Designing a nanobody against a TonB C-terminal domain-containing protein

An arginine stands beside an isoleucine in a loop of the target, a TonB C-terminal domain-containing protein from Flavobacteriaceae, placing a positive charge next to a hydrophobic patch. All structures and binding effects here are computed predictions, and experiments might show something different.

Target sequence: MKKILLIAILMCSSLNANAQKKDSILVTSIVKIEVANRVQIDENLAIELVEVLSDSRCPKNVQCIRAGEAIILVNIYKNGKIEQQEKLTIYPTSIQKNVLLILSSKLTKTTAISLYPYPNGVDKIELSNYCLELTVLQ

Starting nanobody: QVQLVESGGGLVQAGGSLRLSCAASGSTFTDYDMGWYRQAPGKERELVAAIDPSGSDTYYADSVKGRFTISRDNAKNTVYLQMNSLKPEDTAVYYCAAKSIKISLQYWGQGTQVTVSS

In silico complex, binder last:
Amino acid sequence: MKKILLIAILMCSSLNANAQKKDSILVTSIVKIEVANRVQIDENLAIELVEVLSDSRCPKNVQCIRAGEAIILVNIYKNGKIEQQEKLTIYPTSIQKNVLLILSSKLTKTTAISLYPYPNGVDKIELSNYCLELTVLQ
Amino acid sequence: QVQLVESGGGLVQAGGSLRLSCAASGSTFTDYDMGWYRQAPGKERELVAAIDPSGSDTYYADSVKGRFTISRDNAKNTVYLQMNSLKPEDTAVYYCAAKSIKISLQYWGQGTQVTVSS
Repeated sequence: MKKILLIAILMCSSLNANAQKKDSILVTSIVKIEVANRVQIDENLAIELVEVLSDSRCPKNVQCIRAGEAIILVNIYKNGKIEQQEKLTIYPTSIQKNVLLILSSKLTKTTAISLYPYPNGVDKIELSNYCLELTVLQ
Repeated sequence: QVQLVESGGGLVQAGGSLRLSCAASGSTFTDYDMGWYRQAPGKERELVAAIDPSGSDTYYADSVKGRFTISRDNAKNTVYLQMNSLKPEDTAVYYCAAKSIKISLQYWGQGTQVTVSS
């Protein structure tokens, strides 16, 4: 219960201190969202990583027939109420245009998305160990 | 857990043919992309041919296009590599591999030696 949630937060936690002055400099922050956790994006908006539905991403150091993908289920909250549930596709490449457009329309402008850990092809990733990472513009 | 057992390797003259087989067990075969890799002495393992669960989407390395054909028999849980017009450069250990389309795990067979003499 509380202990499991606390452990999951510690495994994915990072400093959210990468801020810069607004004068002609873009300010970004990194948001980390563990499975089954809701994370506040700003005063009005939150995102929850409900579930990783599938993860077929090609493991590191392996040549595969296809690059694969991860499919995740997220909840978007506005003012504490669920606004929308979205099924999002995360690709192993850095190009995530469609999913970034969806997130930017629902949250703040989102410039990057990654799902951790990345598969190694040998160890099964426990569903509770996934963490979604967003880079958002302030 | 998927287990993969290759067979059909051996010694063959240049210009000859071999058919490799890989029998899969321990999981639902149609959940896997199947592939053949090879590793020659002193070289890295390379993907030679691959086939999706339905059998309709295939890949071939440029070095084997037109000579090798991958196929699968989902009723027998078996993937094949028909190797025609063999060259000494095709000499390698050939490995069967299964990559899950649902989770990011890949399984390997033990390998079978193919030796093409000139």

Residues are numbered sequentially along each chain, not by an antibody scheme. Each candidate is compared with the working design, the best so far, which at first is the starting nanobody.

What does I101V do in CDR3, where the binder's Ile101 only grazes target Ser56?

Prediction: The edit is predicted to be neutral and is not kept. Valine brushes target Ser56 and Arg66, so the missing methyl group probably contributes little. Elsewhere, binder Asp57 loses its salt bridge to Arg66, and binder Ser104 a hydrogen bond to target Asp55.

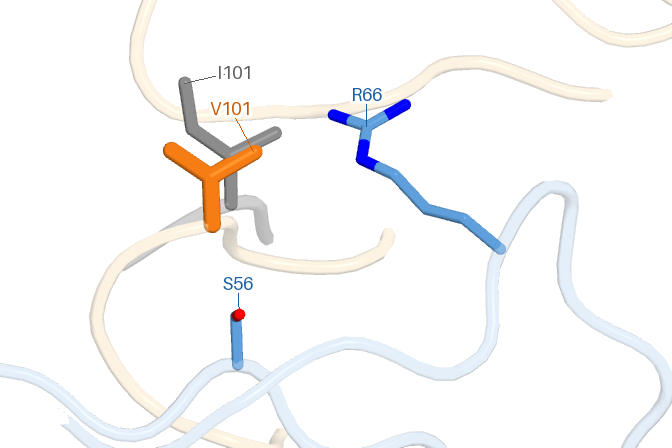
I101V near Ser56 and Arg66, with the old side chain gray, the new one orange and target residues blue. Here and below, any dashes link polar atoms that lie close in one sampled model; the description keeps to bonds found in a majority of the models.

What about A50E in CDR2, where the small Ala50 rests against target Ile65?

Prediction: Predicted binding is far weaker, and no reliable bound arrangement emerges. Glutamate likely forces both bulk and charge against a hydrophobic side chain.

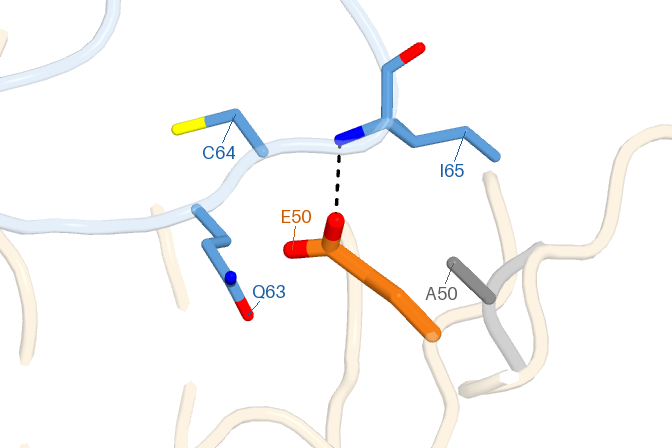
A50E with target Gln63, Cys64 and Ile65.

In CDR3, Ser104 hydrogen-bonds to the backbone of target Asp55 and Arg57 and lies against Pro119. How does S104R fare?

Prediction: This is expected to be a much weaker binder, with no dependable placement on the target. Arginine is probably too long for a position so close to the target's backbone.

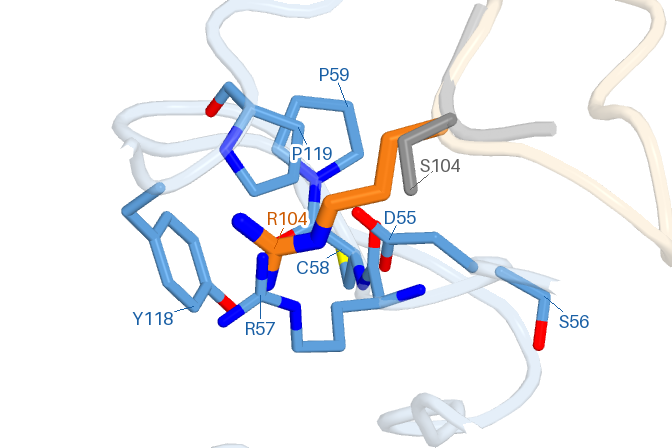
S104R with target Asp55, Arg57, Pro59 and Pro119.

Binder Asp33, in CDR1, touches target Ile65 and forms a salt bridge with Arg66. What if it changes along with Ala50, beside Ile65, and Ser104, beside the target's backbone, in D33V+A50L+S104M?

Prediction: The combination is predicted to be highly damaging, and its contacts are uncertain. A lost charge pair or crowding by the larger side chains could be responsible, but this candidate cannot separate them.

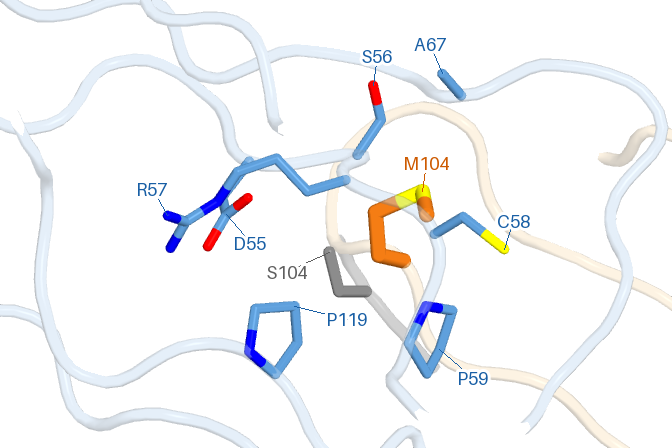
S104M with target Asp55, Arg57, Pro59 and Pro119.

What does D33V do alone, replacing the aspartate that meets target Ile65 and Arg66?

Prediction: Predicted binding is again far weaker, without a trustworthy pose, so this edit suffices for a large loss. Valine could suit Ile65, but it cannot pair with the charge of Arg66, which seems to matter more.

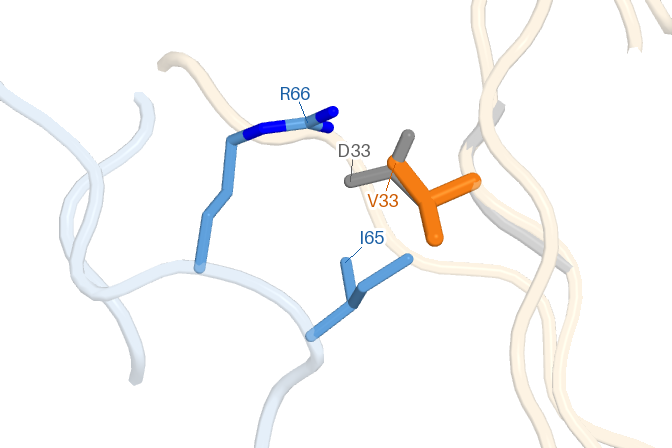
D33V beside target Ile65 and Arg66.

Asp57, in CDR2, also forms a salt bridge with target Arg66. What follows from D57T?

Prediction: The edit is predicted to be beneficial, and this becomes the working design. Thr57 only skims target Ile65, the salt bridge is gone, and binder Ser104 loses a hydrogen bond to target Asp55. These contacts do not explain the gain.

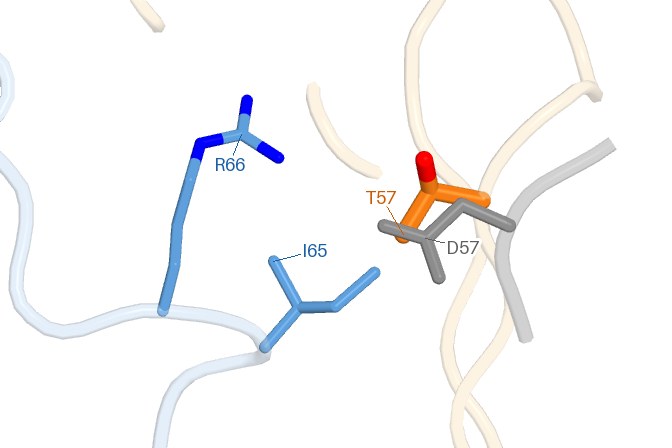
D57T near target Ile65 and Arg66.

Next door, binder Thr58 hardly reaches target Ile65. What happens with T58W?

Prediction: The candidate is expected to be a weaker binder. Tryptophan lies against target Ile65 and Arg66, and binder Tyr37 and Lys99 gain packing. However, binder Leu47 loses its hold on target Gln63, and Ala50 leaves Ile65. The large ring may displace more useful contacts than it adds.

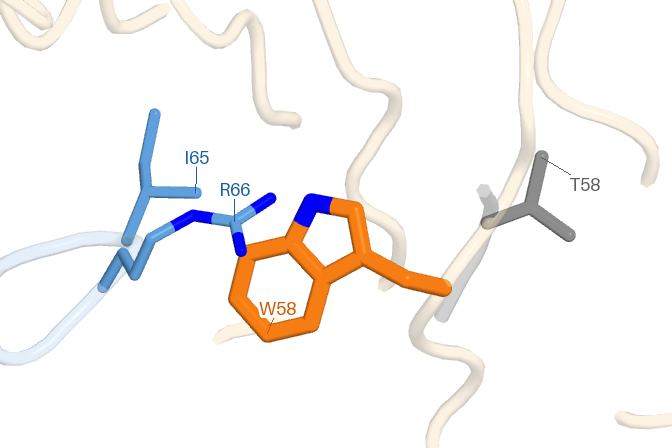
T58W with target Ile65 and Arg66.

In CDR3, Lys102 and Ser104 pair backbone to backbone with target Asp55, while Ile103 grazes Asp55 and Lys124. Ser104 also meets target Ser56, Arg57 and Pro119. What comes of K102Y+I103T+S104P?

Prediction: Predicted binding is stronger, and all three edits enter the working design. Tyr102 keeps the backbone bond, Thr103 lightly touches Asp55 and Ser56, and Pro104 sits against target Pro59 and Pro119.

The nanobody shifts, so that framework Tyr37 packs against target Ile65 and bonds to its backbone, Arg45 replaces Leu47 in bonding to target Gln63, and Ala50 leaves Ile65. Proline may stiffen CDR3 while fitting the target's rings, though this candidate alone cannot assign credit.

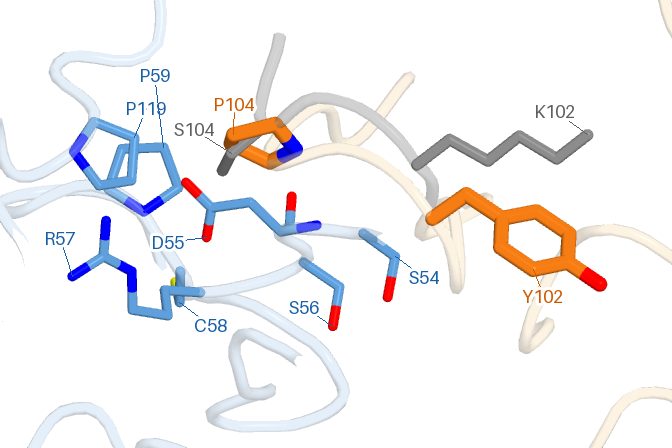
K102Y+S104P with target Asp55, Pro59 and Pro119.

Binder Thr57 now has no lasting contact with the target. What does the reversal T57D do?

Prediction: It is predicted to be advantageous and is carried forward. Asp57 regains its salt bridge to target Arg66, while binder Asp33 adds packing against Arg66 and Leu47 against target Ile65. The preference at this position has flipped, perhaps because the shifted pose presents the arginine better to both aspartates.

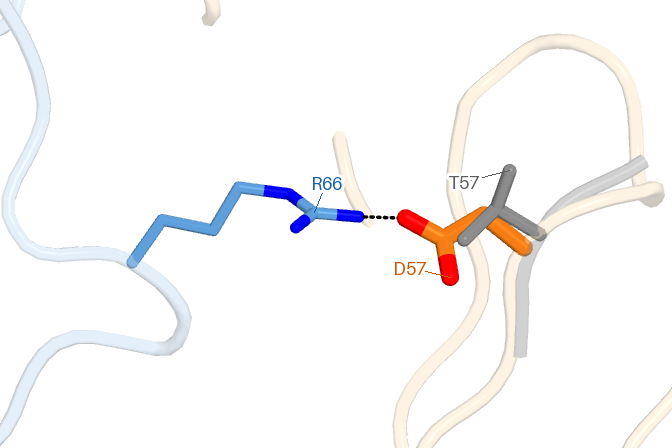
T57D with target Arg66.

Binder Gly35 and Asp52 lightly touch target Ile65 and Arg66, respectively. Lys99, in CDR3, bonds to the backbone of target Ser56 and lies along Cys64 and Ile65. How does G35D+D52N+K99A fare?

Prediction: The set is predicted to be strongly deleterious, leaving no convincing pose. Alanine cannot reach as lysine does, and Asp35 may put a charge against Ile65, but the individual effects are unresolved.

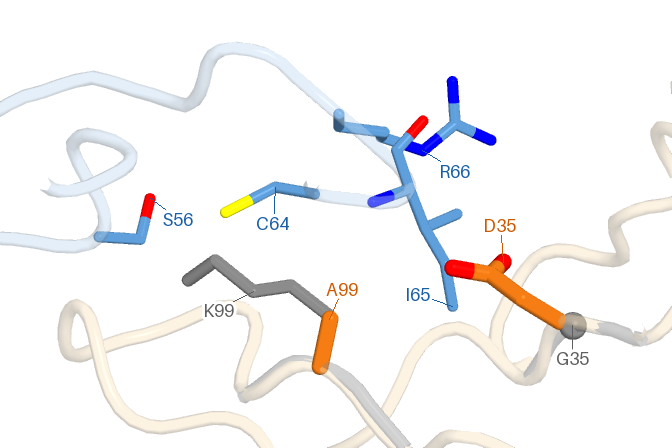
G35D+K99A with target Ser56, Cys64, Ile65 and Arg66.

What about D33L, which puts leucine where Asp33 touches target Ile65 and pairs with Arg66?

Prediction: A much weaker binder is expected. The nanobody adopts a different pose, with Leu33 against target Ile95. As with valine, a hydrophobic side chain seems unable to stand in for the salt bridge.

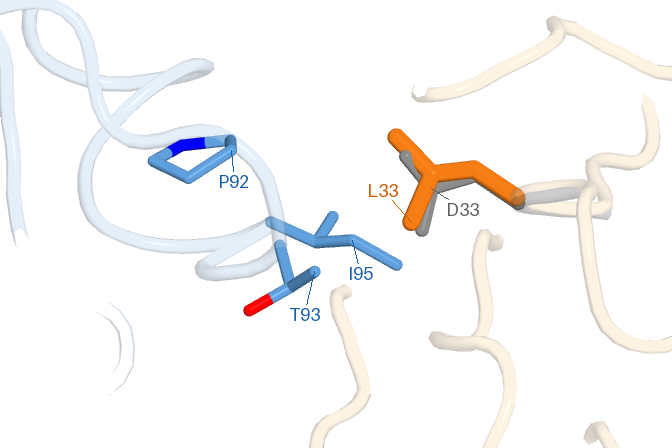
D33L with target Pro92, Thr93 and Ile95.

Binder Asp52, Ile101 and Leu105 make glancing contact with target Arg66, Ser56 and Gly121, respectively. What results from D52N+I101L+L105I?

Prediction: Predicted binding is weaker. Leu101 gains a backbone hydrogen bond with Ser56, but Asn52 and Ile105 have no stable contacts, and binder Asp57 loses its salt bridge. Less negative charge near Arg66 is a possible cause, although no edit is isolated.

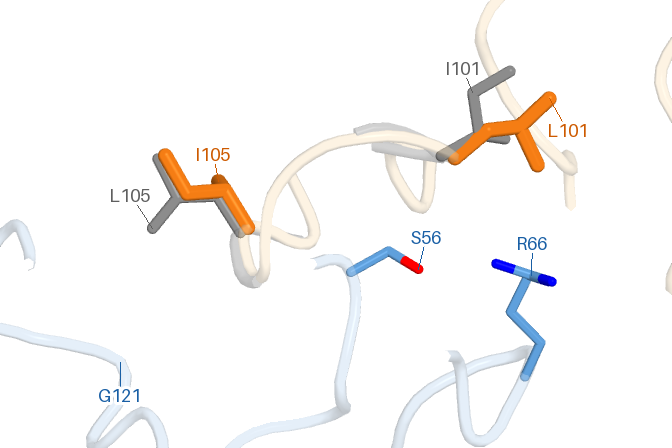
I101L+L105I with target Ser56, Arg66 and Gly121.

What does K99Q do, given that Lys99 spans target Cys64 and Ile65 and bonds to the Ser56 backbone?

Prediction: The edit is predicted to be severely damaging, and the nanobody cannot be placed with confidence. Glutamine can donate hydrogen bonds but is shorter and uncharged, suggesting that lysine's reach, its charge or both are needed.

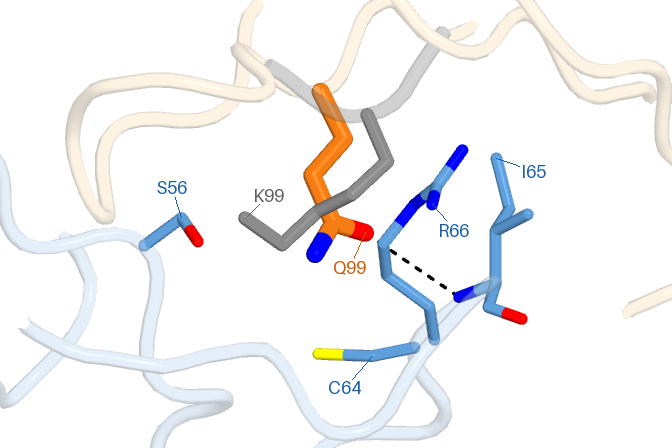
K99Q with target Ser56, Cys64, Ile65 and Arg66.

Gln106, in CDR3, hydrogen-bonds to the backbone of target Gln63 and Ile65 and rests on Cys64. What is the effect of Q106H?

Prediction: Predicted binding is much weaker. His106 instead touches target Val62 and makes a backbone bond with Gly121. Binder Leu47 and Ala50 recover their earlier contacts, but Tyr37 loses its bond to Ile65. The ring probably cannot reproduce the bonding geometry of glutamine's amide.

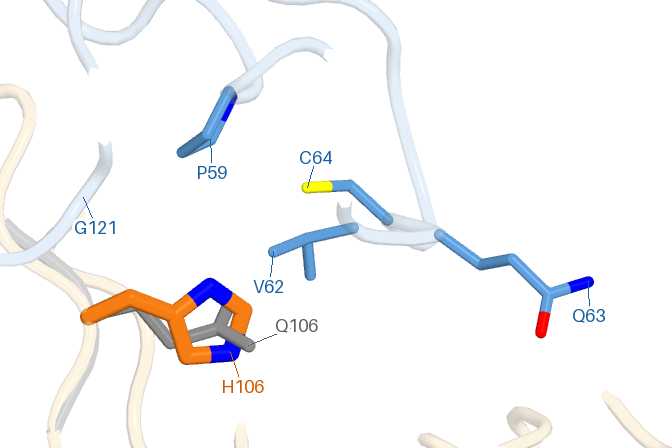
Q106H with target Val62, Gln63, Cys64 and Gly121.

Binder Pro104 sits against target Asp55, Pro59 and Pro119. What if P104S restores the serine?

Prediction: The reversal is predicted to be deleterious, so proline stays. Serine still touches both target prolines and makes a backbone bond with Asp55. This isolates a contribution from Pro104, plausibly through rigidity or a closer nonpolar fit.

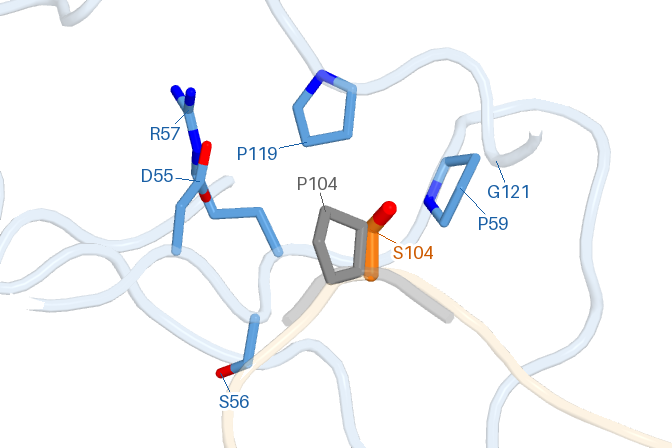
P104S with target Asp55, Pro59 and Pro119.

How does Q106E fare, swapping the amide that bonds to the backbone of target Gln63 and Ile65 for a similarly shaped acid?

Prediction: This is expected to be a far weaker binder. Glu106 only lies against target Val62, while binder Tyr37 loses its hold on Ile65 and Arg45 its bond to Gln63. Charged glutamate has no side-chain hydrogen bond donor. Together with the histidine result, this suggests that both donor chemistry and shape matter.

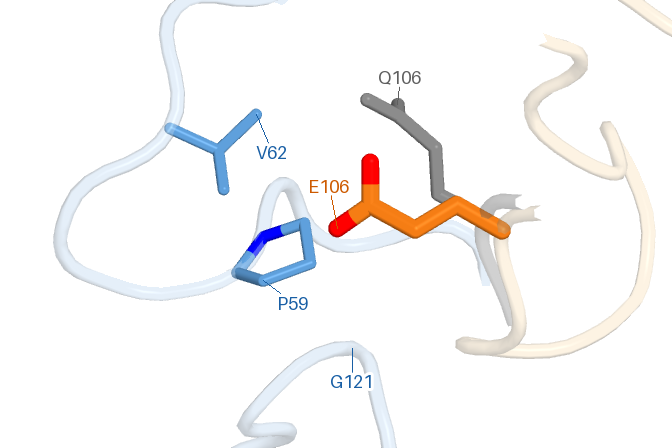
Q106E with target Pro59, Val62 and Gly121.

What happens with D57F, which puts an aromatic ring where binder Asp57 pairs with target Arg66?

Prediction: The edit is predicted to be highly deleterious. Phe57 settles against target Ile65 and the pose shifts, restoring the earlier contacts of binder Leu47 and Ala50 while Tyr37 loses Ile65. The lost salt bridge and the ring's bulk may both contribute.

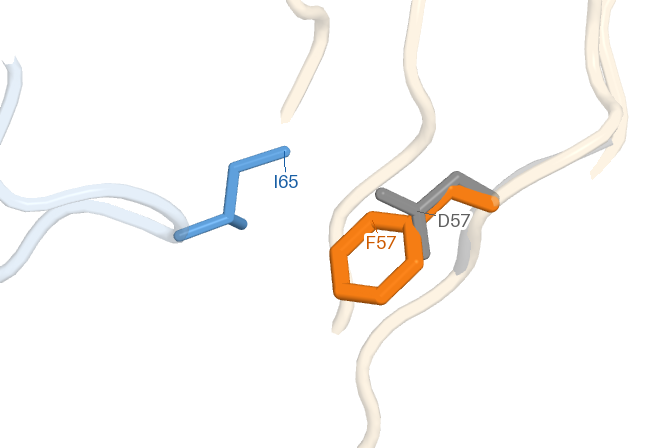
D57F beside target Ile65.

The best design overall carries K102Y+I103T+S104P, with Asp57 restored, and its predicted binding is far stronger than that of the starting nanobody. Its interface is modelled with confidence.

Final sequence: QVQLVESGGGLVQAGGSLRLSCAASGSTFTDYDMGWYRQAPGKERELVAAIDPSGSDTYYADSVKGRFTISRDNAKNTVYLQMNSLKPEDTAVYYCAAKSIYTPLQYWGQGTQVTVSS

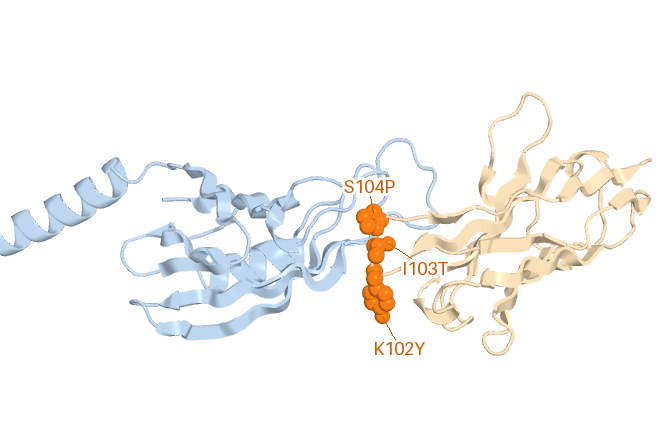
The final complex, with the target pale blue, the binder pale orange and side chains that differ from the start as orange spheres.

What does this target want from a binder? The predictions favor aspartates facing target Arg66, consistently at binder position 33 and, with the edited CDR3, at 57. They favor Lys99 reaching the backbone of target Ser56, and Gln106 and Tyr37 bonding to the backbone of target Gln63 and Ile65. Proline is preferred at binder position 104, against target Pro59 and Pro119, while position 102 holds target Asp55 through its backbone.

The predictions disfavor hydrophobic replacements for those aspartates, glutamate at binder position 50, tryptophan at 58 and arginine at 104. Even other polar side chains appear to be poor substitutes for Lys99 and Gln106, probably because the target's loop backbone calls for hydrogen bond donors of a particular length and shape.